# Side-chain choices in a minibinder for ribonuclease VapC

The target, ribonuclease VapC: MLRHMLATNLCIRVLRDRPPGLRSRFNAEAETLCISTITLTELLHGAAKSGRPAENRREVEGFASRLAVLPFDEAAAAHAGEITAVLERQGRIIGPYDLLIAGHARSRGLVVITGNLGEFRRVDGLRAEDWLGEG

The starting minibinder: RPFTPLEKAFLAQFLKLKAEAKKNGKSPDEQARILRAEMNRLLAENSDPSTQDSIRRGFREAIKFD

Modelled complex:
């Protein structure tokens, strides 16, 4: 049963095991973890523009093989559109990819795992947790 | 919770495939892709939900980061 959606910055930290032990926590929780295809897009974009695109793409694909990858669907889009409008009216908008990830996680009732808890907590009806110990 | 005998059997199958891929020069990332393809094939061959859960648990253990 899926419980947690990793935000993109958390995925990068898992790939690098920073802080040390983050991969062990990932391994322990893997059955309940997922990412959005929005996150996959961001990771693949980073690989494509890197100095070693083929190598980094293989790393991203290996990472994605280790957890569930959820397609960004119509329910996710509806939530993301509402979140964007609400935060714009409040003058509290967050990054455009984070808005999509937030909408996706909320549409599925998932907890977002992030190193940027303050941004995701602006989203009503979304739970977020910080695995990086910045709290 | 300890692995059941069925879960251990699927884990052993995945670990054997992983070891074979490593012997053939596949990187850890390619090993993970090969194991996921095998998991998907086993899920397609086994419609029983309890068996499918055992397949998934064995797979997840086999592909953990080192």
């Amino acid at each position: 049963m899926l419980r947690h959606m990793l935000a993109t910055n958390l995925c990068i930290r898992v790939l690098r095991d920073r802080p040390p032990g983050l991969r062990s926590r990932f391994n322990a929780e893997a059955e309940t973890l997922c990412i959005s295809t929005i996150t996959l897009t961001e990771l693949l974009h980073g690989a494509a523009k890197s100095g070693r695109p083929a190598e980094n793409r293989r790393e991203v694909e290996g990472f994605a093989s280790r957890l569930a990858v959820l397609p960004f669907d119509e329910a996710a889009a509806a939530h993301a559109g509402e979140i964007t409008a609400v935060l714009e009216r409040q003058g509290r908008i967050i990054g455009p990819y984070d808005l999509l990830i937030a909408g996706h996680a909320r549409s599925r009732g998932l907890v977002v795992i992030t190193g940027n808890l303050g941004e995701f907590r602006r989203v009503d009806g979304l739970r977020a947790e910080d695995w990086l110990g910045e709290g | 919770r300890p692995f059941t005998p069925l879960e251990k059997a699927f884990l052993a199958q995945f670990l054997k495939l992983k070891a074979e891929a490593k012997k053939n020069g596949k990187s850890p990332d390619e090993q993970a892709r090969i194991l996921r393809a095998e998991m998907n094939r086993l899920l397609a061959e086994n419609s029983d939900p309890s068996t499918q859960d055992s397949i998934r648990r064995g797979f997840r253990e086999a592909i953990k980061f080192d």

All structures and binding outcomes here are computed predictions, with no measured affinities behind them.

## Helix 2 and the C-terminal loop

Round 1 made the mutation R33S in the binder's helix 2, and predicted affinity was essentially unchanged. Neither the long, charged arginine nor the small, polar serine gave a complex that could be modelled reliably, so there were no contacts to compare. The starting design remained the running best.

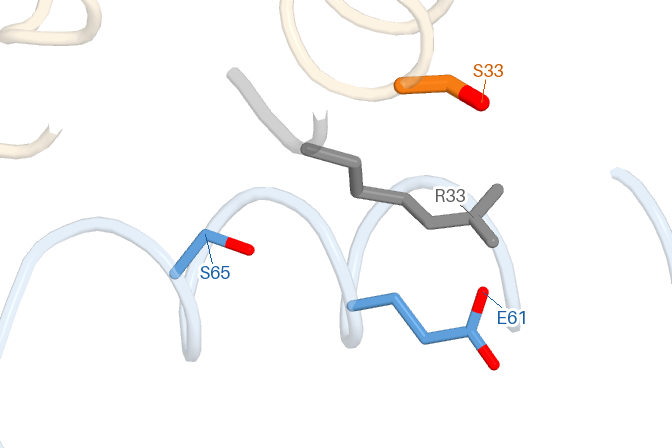
R33S near target E61 and S65, with the old side chain in gray, the new one in orange and target residues in blue. Each close-up shows one of several predicted models, with close polar atoms joined by dashes; the text counts only contacts that most of the models share.

Round 2 tried R33V, and predicted affinity increased sharply. The binder now took up a well-defined position, with V33 resting against E61 on a target helix. Glutamate has a short hydrocarbon stem beneath its charged tip, and a compact, nonpolar valine may have suited that surface better than arginine or serine. R33V became the running best.

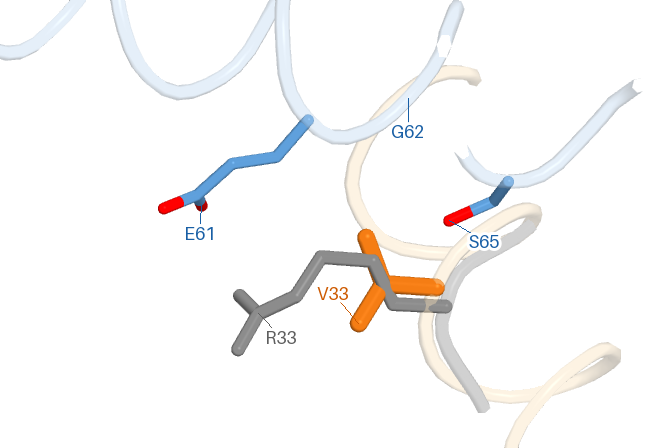
R33V beside target E61, G62 and S65.

In round 3, F65L in the binder's C-terminal loop scored far below the running best. The phenylalanine had lain against target V14, R23, F26 and R66 while its backbone hydrogen-bonded to target N27. Leucine kept all of this except the V14 contact. Elsewhere, binder D29 and R60 gained salt bridges, while A32, R60 and I63 gave up other contacts. An aromatic ring probably covered the target's phenylalanine and arginines better than a smaller, branched side chain could.

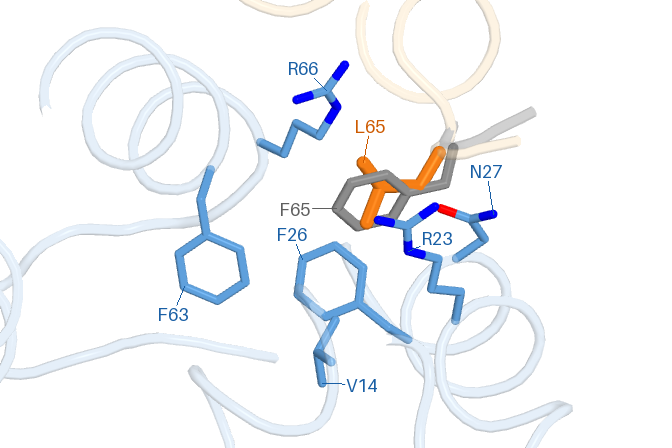
F65L among target V14, R23, F26, N27 and R66.

V33Y, in round 4, was predicted to be very damaging. Tyrosine lost valine's contact with target E61 and only grazed target S65. Binder A32 also left target G62, and binder R60 lost its hold on target A30 and the R66 backbone. Losses that far apart suggested that the bulky ring had disturbed the seating of the whole binder.

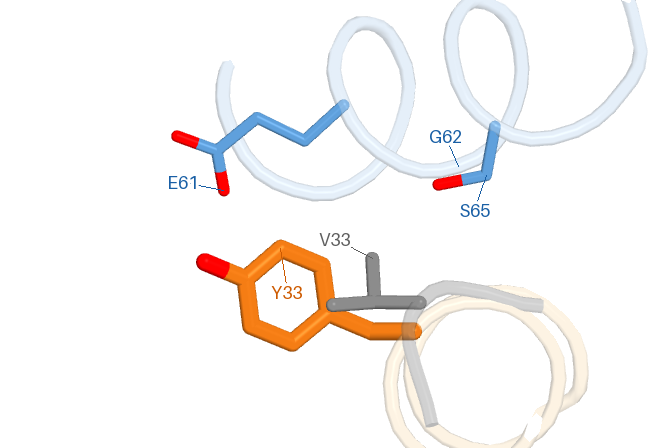
V33Y with target E61, G62 and S65.

Round 5 combined mutations in helix 3 and the loop, I63V/F65Y, and the modelled interface improved. Binder V63 no longer reached target S65, but still leaned on target R66 and hydrogen-bonded to it through the backbone. Binder Y65 kept the earlier ring's contacts apart from target V14, so touching V14 was apparently not essential. Binder A32 left target G62, while binder D29 met G62 and formed a salt bridge with target R66, though close to the like charge of target E59. Neither mutation was tested alone, so the credit belonged to the pair. The running best became R33V/I63V/F65Y.

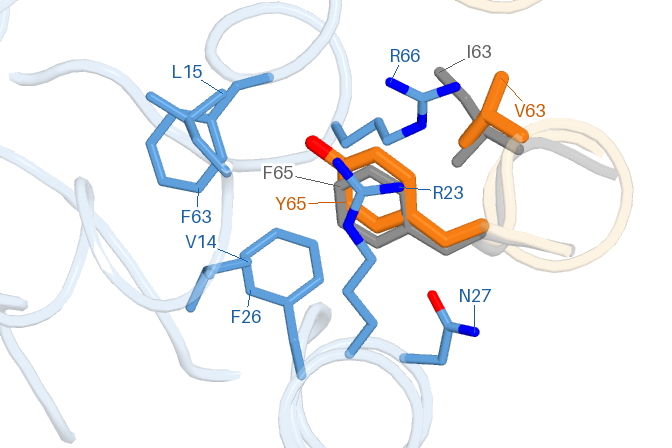
I63V/F65Y with target residues including V14, R23, F26, N27 and R66.

With V33M in round 6, predicted affinity decreased. Methionine lay against target E61 just as valine had, so the contacts did not explain the drop. One possibility was that a long, flexible chain fitted less neatly than a short, branched one. Valine stayed.

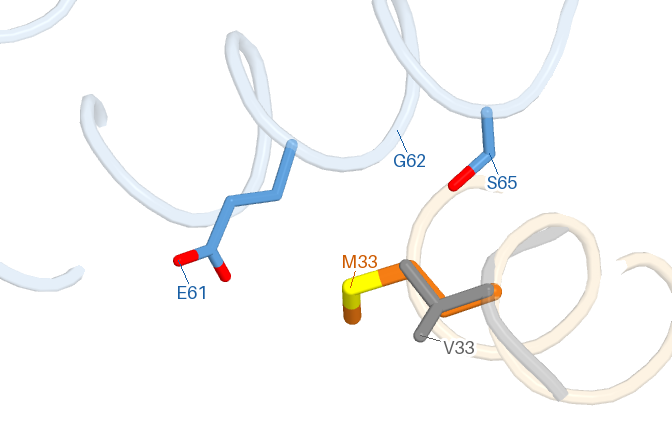
V33M next to target E61, G62 and S65.

Round 7 tested V33H, which was expected to hurt considerably. Like tyrosine, histidine lost target E61 and made only glancing contact with target S65. Binder D29 was no longer close to the negative charge of target E59, but that relief did not compensate. Rings seemed a poor match for this spot on helix 2.

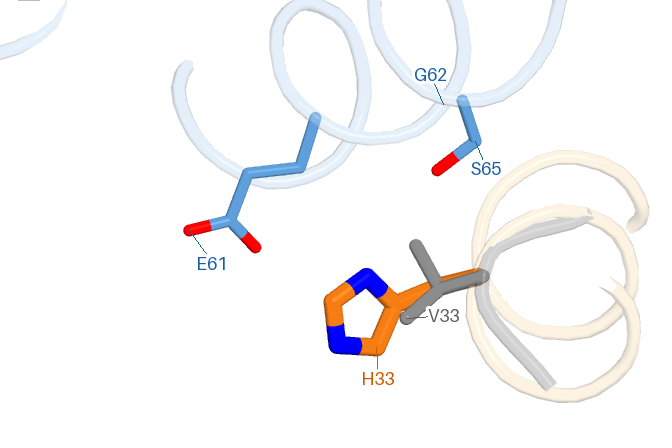
V33H alongside target E61, G62 and S65.

In round 8, P28Y/Y65L made the modelled interface deteriorate badly. At the start of helix 2, tyrosine settled against target R66, which proline had only brushed. In the loop, leucine kept the same target partners as Y65. Among other shifts, binder A32 lost target R66, and binder D29 moved from target G62 to R58. Removing the ring at binder position 65 was a plausible cause, given round 3, but its effect could not be separated from that of P28Y.

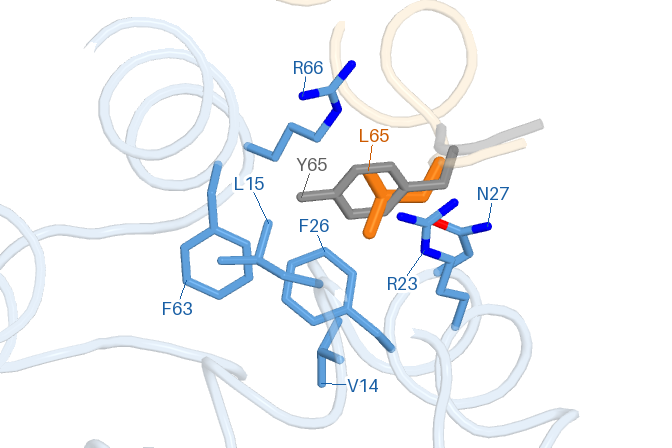
Y65L amid target residues including R23, F26, N27 and R66.

## Helix 3 and the adjoining loop

Round 9 introduced R60H in helix 3, and it scored above the running best. The arginine had touched target E31, whereas histidine lay against both A30 and E31. Binder R57 also came into contact with target E31, and binder D29 was no longer crowded against the charge of target E59. Although arginine might look the natural partner for a glutamate, the shorter ring may have let helix 3 sit more snugly. The running best was now R33V/R60H/I63V/F65Y.

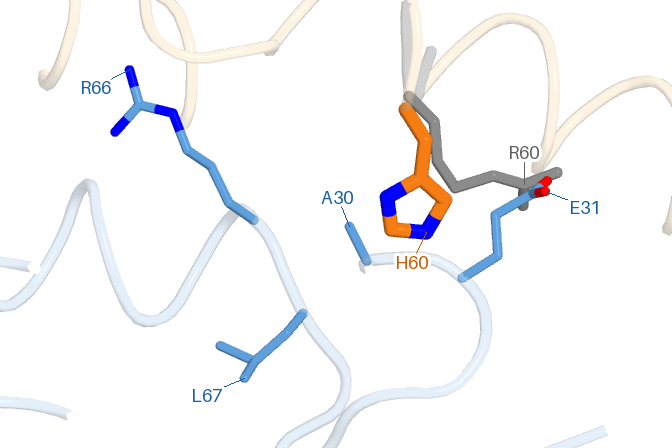
R60H facing target A30, E31, R66 and L67.

K64Y followed in round 10, and predicted affinity decreased steeply. The lysine, in the binder's loop just past helix 3, had rested against target N27. With tyrosine there, the binder could no longer be placed on the target with any certainty. Lysine's modest contact did not by itself account for so large an effect.

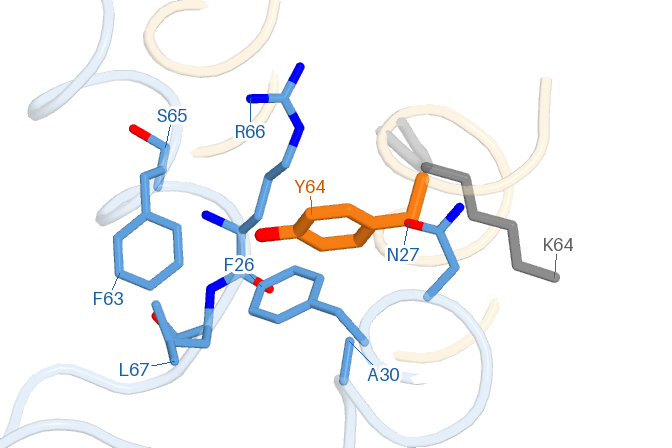
K64Y laid onto the earlier design's pose, near target residues including F26, N27, A30 and R66.

## Around the start of helix 2

Round 11 made D29Q, which was expected to hurt. The aspartate had sat against target E59 and G62 and formed a salt bridge with target R66. Glutamine kept those neighbours and added target R58, but offered R66 only a hydrogen bond. The bond from the binder's P28 backbone to R66 also disappeared. A negative charge facing this arginine appeared to be worth more than extra reach, and D29 was retained.

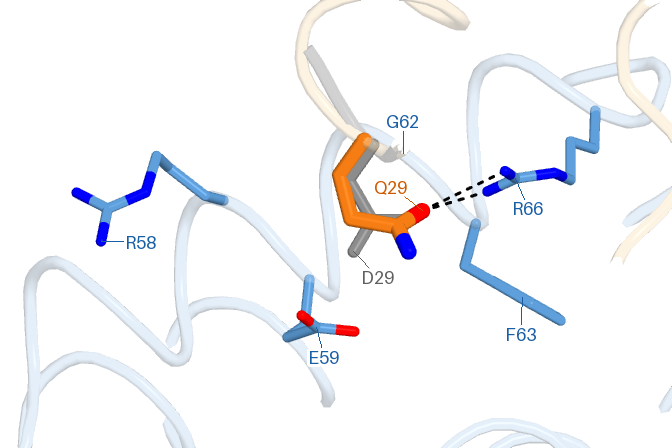
D29Q with target R58, E59, G62 and R66.

The round 12 pair, P28T/V63R, scored far below the running best. Threonine preserved proline's backbone hydrogen bond to target R66. In helix 3, arginine preserved valine's interactions with R66 and added a hydrogen bond to its backbone. The contacts therefore offered no explanation. A new positive charge beside the target's arginine may have been costly, as may the loss of a rigid proline at the start of a helix.

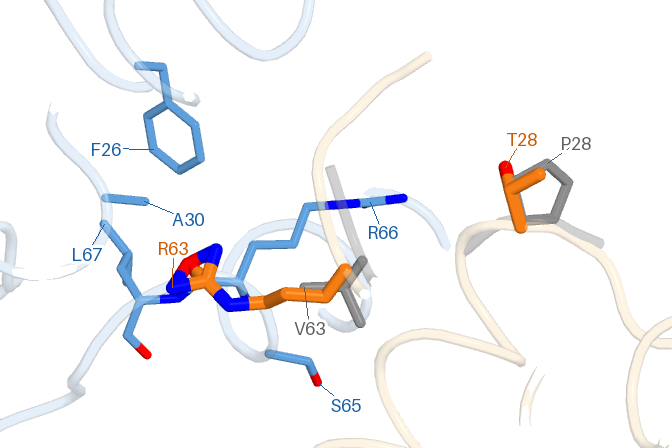
P28T/V63R with target F26, A30, S65, R66 and L67.

Round 13 brought P28E/D29K, predicted to be severely damaging. Binder E28 formed a salt bridge with target R66 in place of proline's backbone hydrogen bond. Binder K29 lost aspartate's links to target G62 and R66, instead pairing with E59 and touching R58. Binder A32 also came away from R66. Both new charges found partners, but those pairings seemed a poor substitute for the earlier arrangement around the target's arginine.

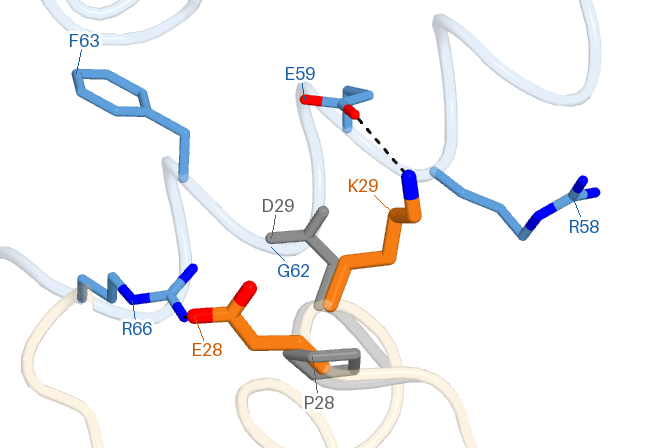
P28E/D29K beside target R58, E59, G62 and R66.

## The loop and the faces of helices 2 and 3

In round 14, predicted affinity decreased with M39L/Y65L. Position 39, in the binder's helix 2, had no lasting contact with the target as either residue. Binder L65 retained tyrosine's partners, while binder R36 lost its hydrogen bond to the target's A64 backbone and the backbone of binder D66 gained one to target R23. The result again fitted a preference for a ring at position 65, although the drop was milder than in the other leucine variants and M39L was never tested alone.

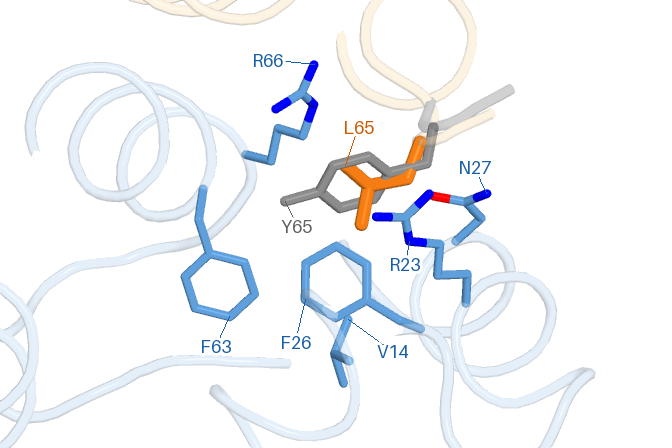
Y65L against target V14, R23, F26, N27 and R66.

Round 15 tried K64T, and the modelled interface deteriorated drastically. Where lysine had reached target N27, the short, branched threonine left no dependable binding arrangement to inspect. Since a small side chain fared as poorly as tyrosine, excess bulk alone was unlikely to explain this position's sensitivity.

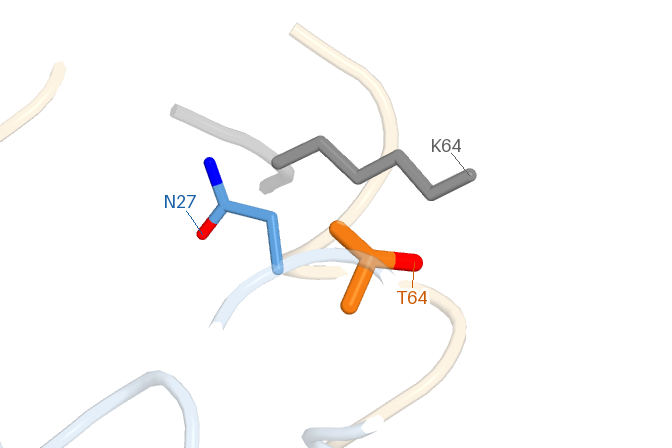
K64T next to target N27.

A32V/Y65F, in round 16, scored below the running best. In helix 2, alanine had touched target R66, and valine extended that contact to G62 and S65. In the loop, phenylalanine regained target V14. However, the hydrogen bonds from binder P28 to target R66 and from binder R36 to target A64 were lost. The larger valine may have nudged helix 2 out of place, or the tyrosine hydroxyl may have mattered; the paired mutations left this open.

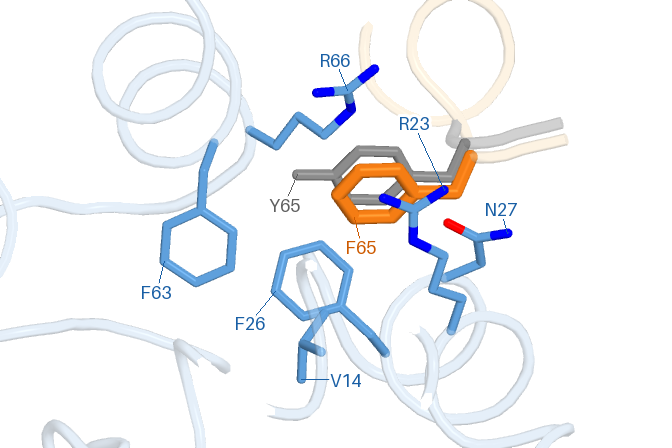
Y65F among target V14, R23, F26, N27 and R66.

Round 17 tested R36H/F59Y, which was expected to hurt greatly. From helix 2, binder R36 had lain against target S65 and hydrogen-bonded to the backbone of target A64, S65 and L67. Binder F59, in helix 3, had only skimmed S65. The variant could not be positioned reliably on the target. Histidine lacks arginine's reach and its fan of hydrogen-bond donors, which made R36H the likelier cause, though F59Y could also have unsettled the binder's own fold.

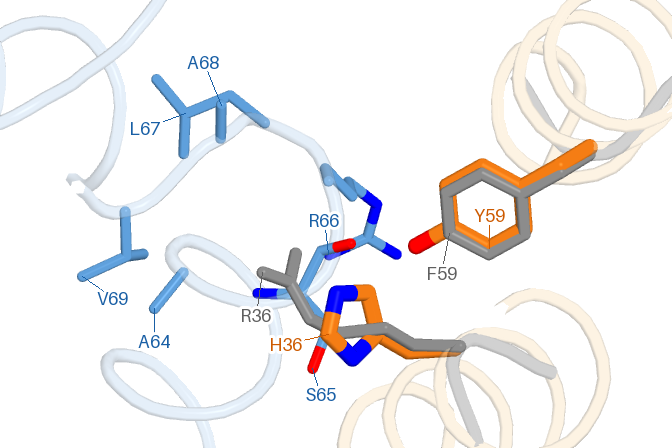
R36H/F59Y laid onto the earlier design's pose, near target residues including A64, S65, R66 and L67.

With K64N in round 18, predicted affinity decreased sharply. Asparagine kept this loop position polar, yet lysine's contact with target N27 gave way to a complex too uncertain to interpret. Every replacement tried here removed both a positive charge and a long, flexible chain, so either could have been the important feature. Lysine stayed.

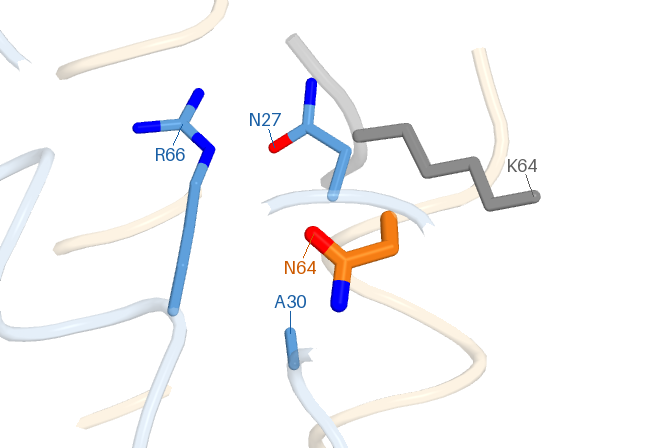
K64N with target N27, A30 and R66.

## The interface as a whole

The best design overall was R33V/R60H/I63V/F65Y, the running best since round 9. It scored far above the starting design, and its interface was modelled with confidence.

Its sequence: RPFTPLEKAFLAQFLKLKAEAKKNGKSPDEQAVILRAEMNRLLAENSDPSTQDSIRRGFHEAVKYD

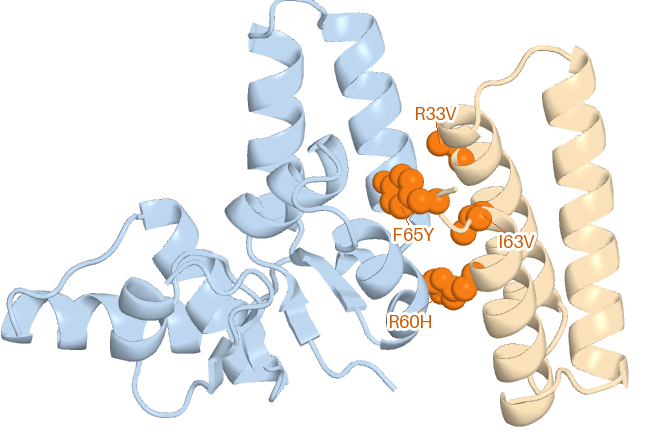
The whole final complex, with the target in pale blue, the binder in pale orange and the side chains changed by R33V/R60H/I63V/F65Y as orange spheres.

In the predictions, the interface centred on target R66. The binder surrounded it with a salt bridge from D29, backbone hydrogen bonds from P28 and V63, and close contact from A32, V63 and Y65. The predictions favored keeping an acid at binder position 29. They also supported proline at 28, alanine at 32 and a small, nonpolar residue at 63, although those positions were only ever changed in pairs.

Around that centre, the predictions favored a compact valine at binder position 33 against target E61, histidine over arginine at 60 against target A30 and E31, and lysine at 64 beside target N27. Binder position 65 did best with an aromatic ring against target R23, F26 and R66. Arginine at binder position 36 was probably important for gripping the target's backbone.

The changes to avoid, by these predictions, were rings or long chains at binder position 33, leucine at 65, replacement of K64, and probably a positive charge at 29 or 63. Extra contacts and new salt bridges often appeared in variants with lower predicted affinity, so the predictions favored preserving the fit around target R66 over simply touching more of the target.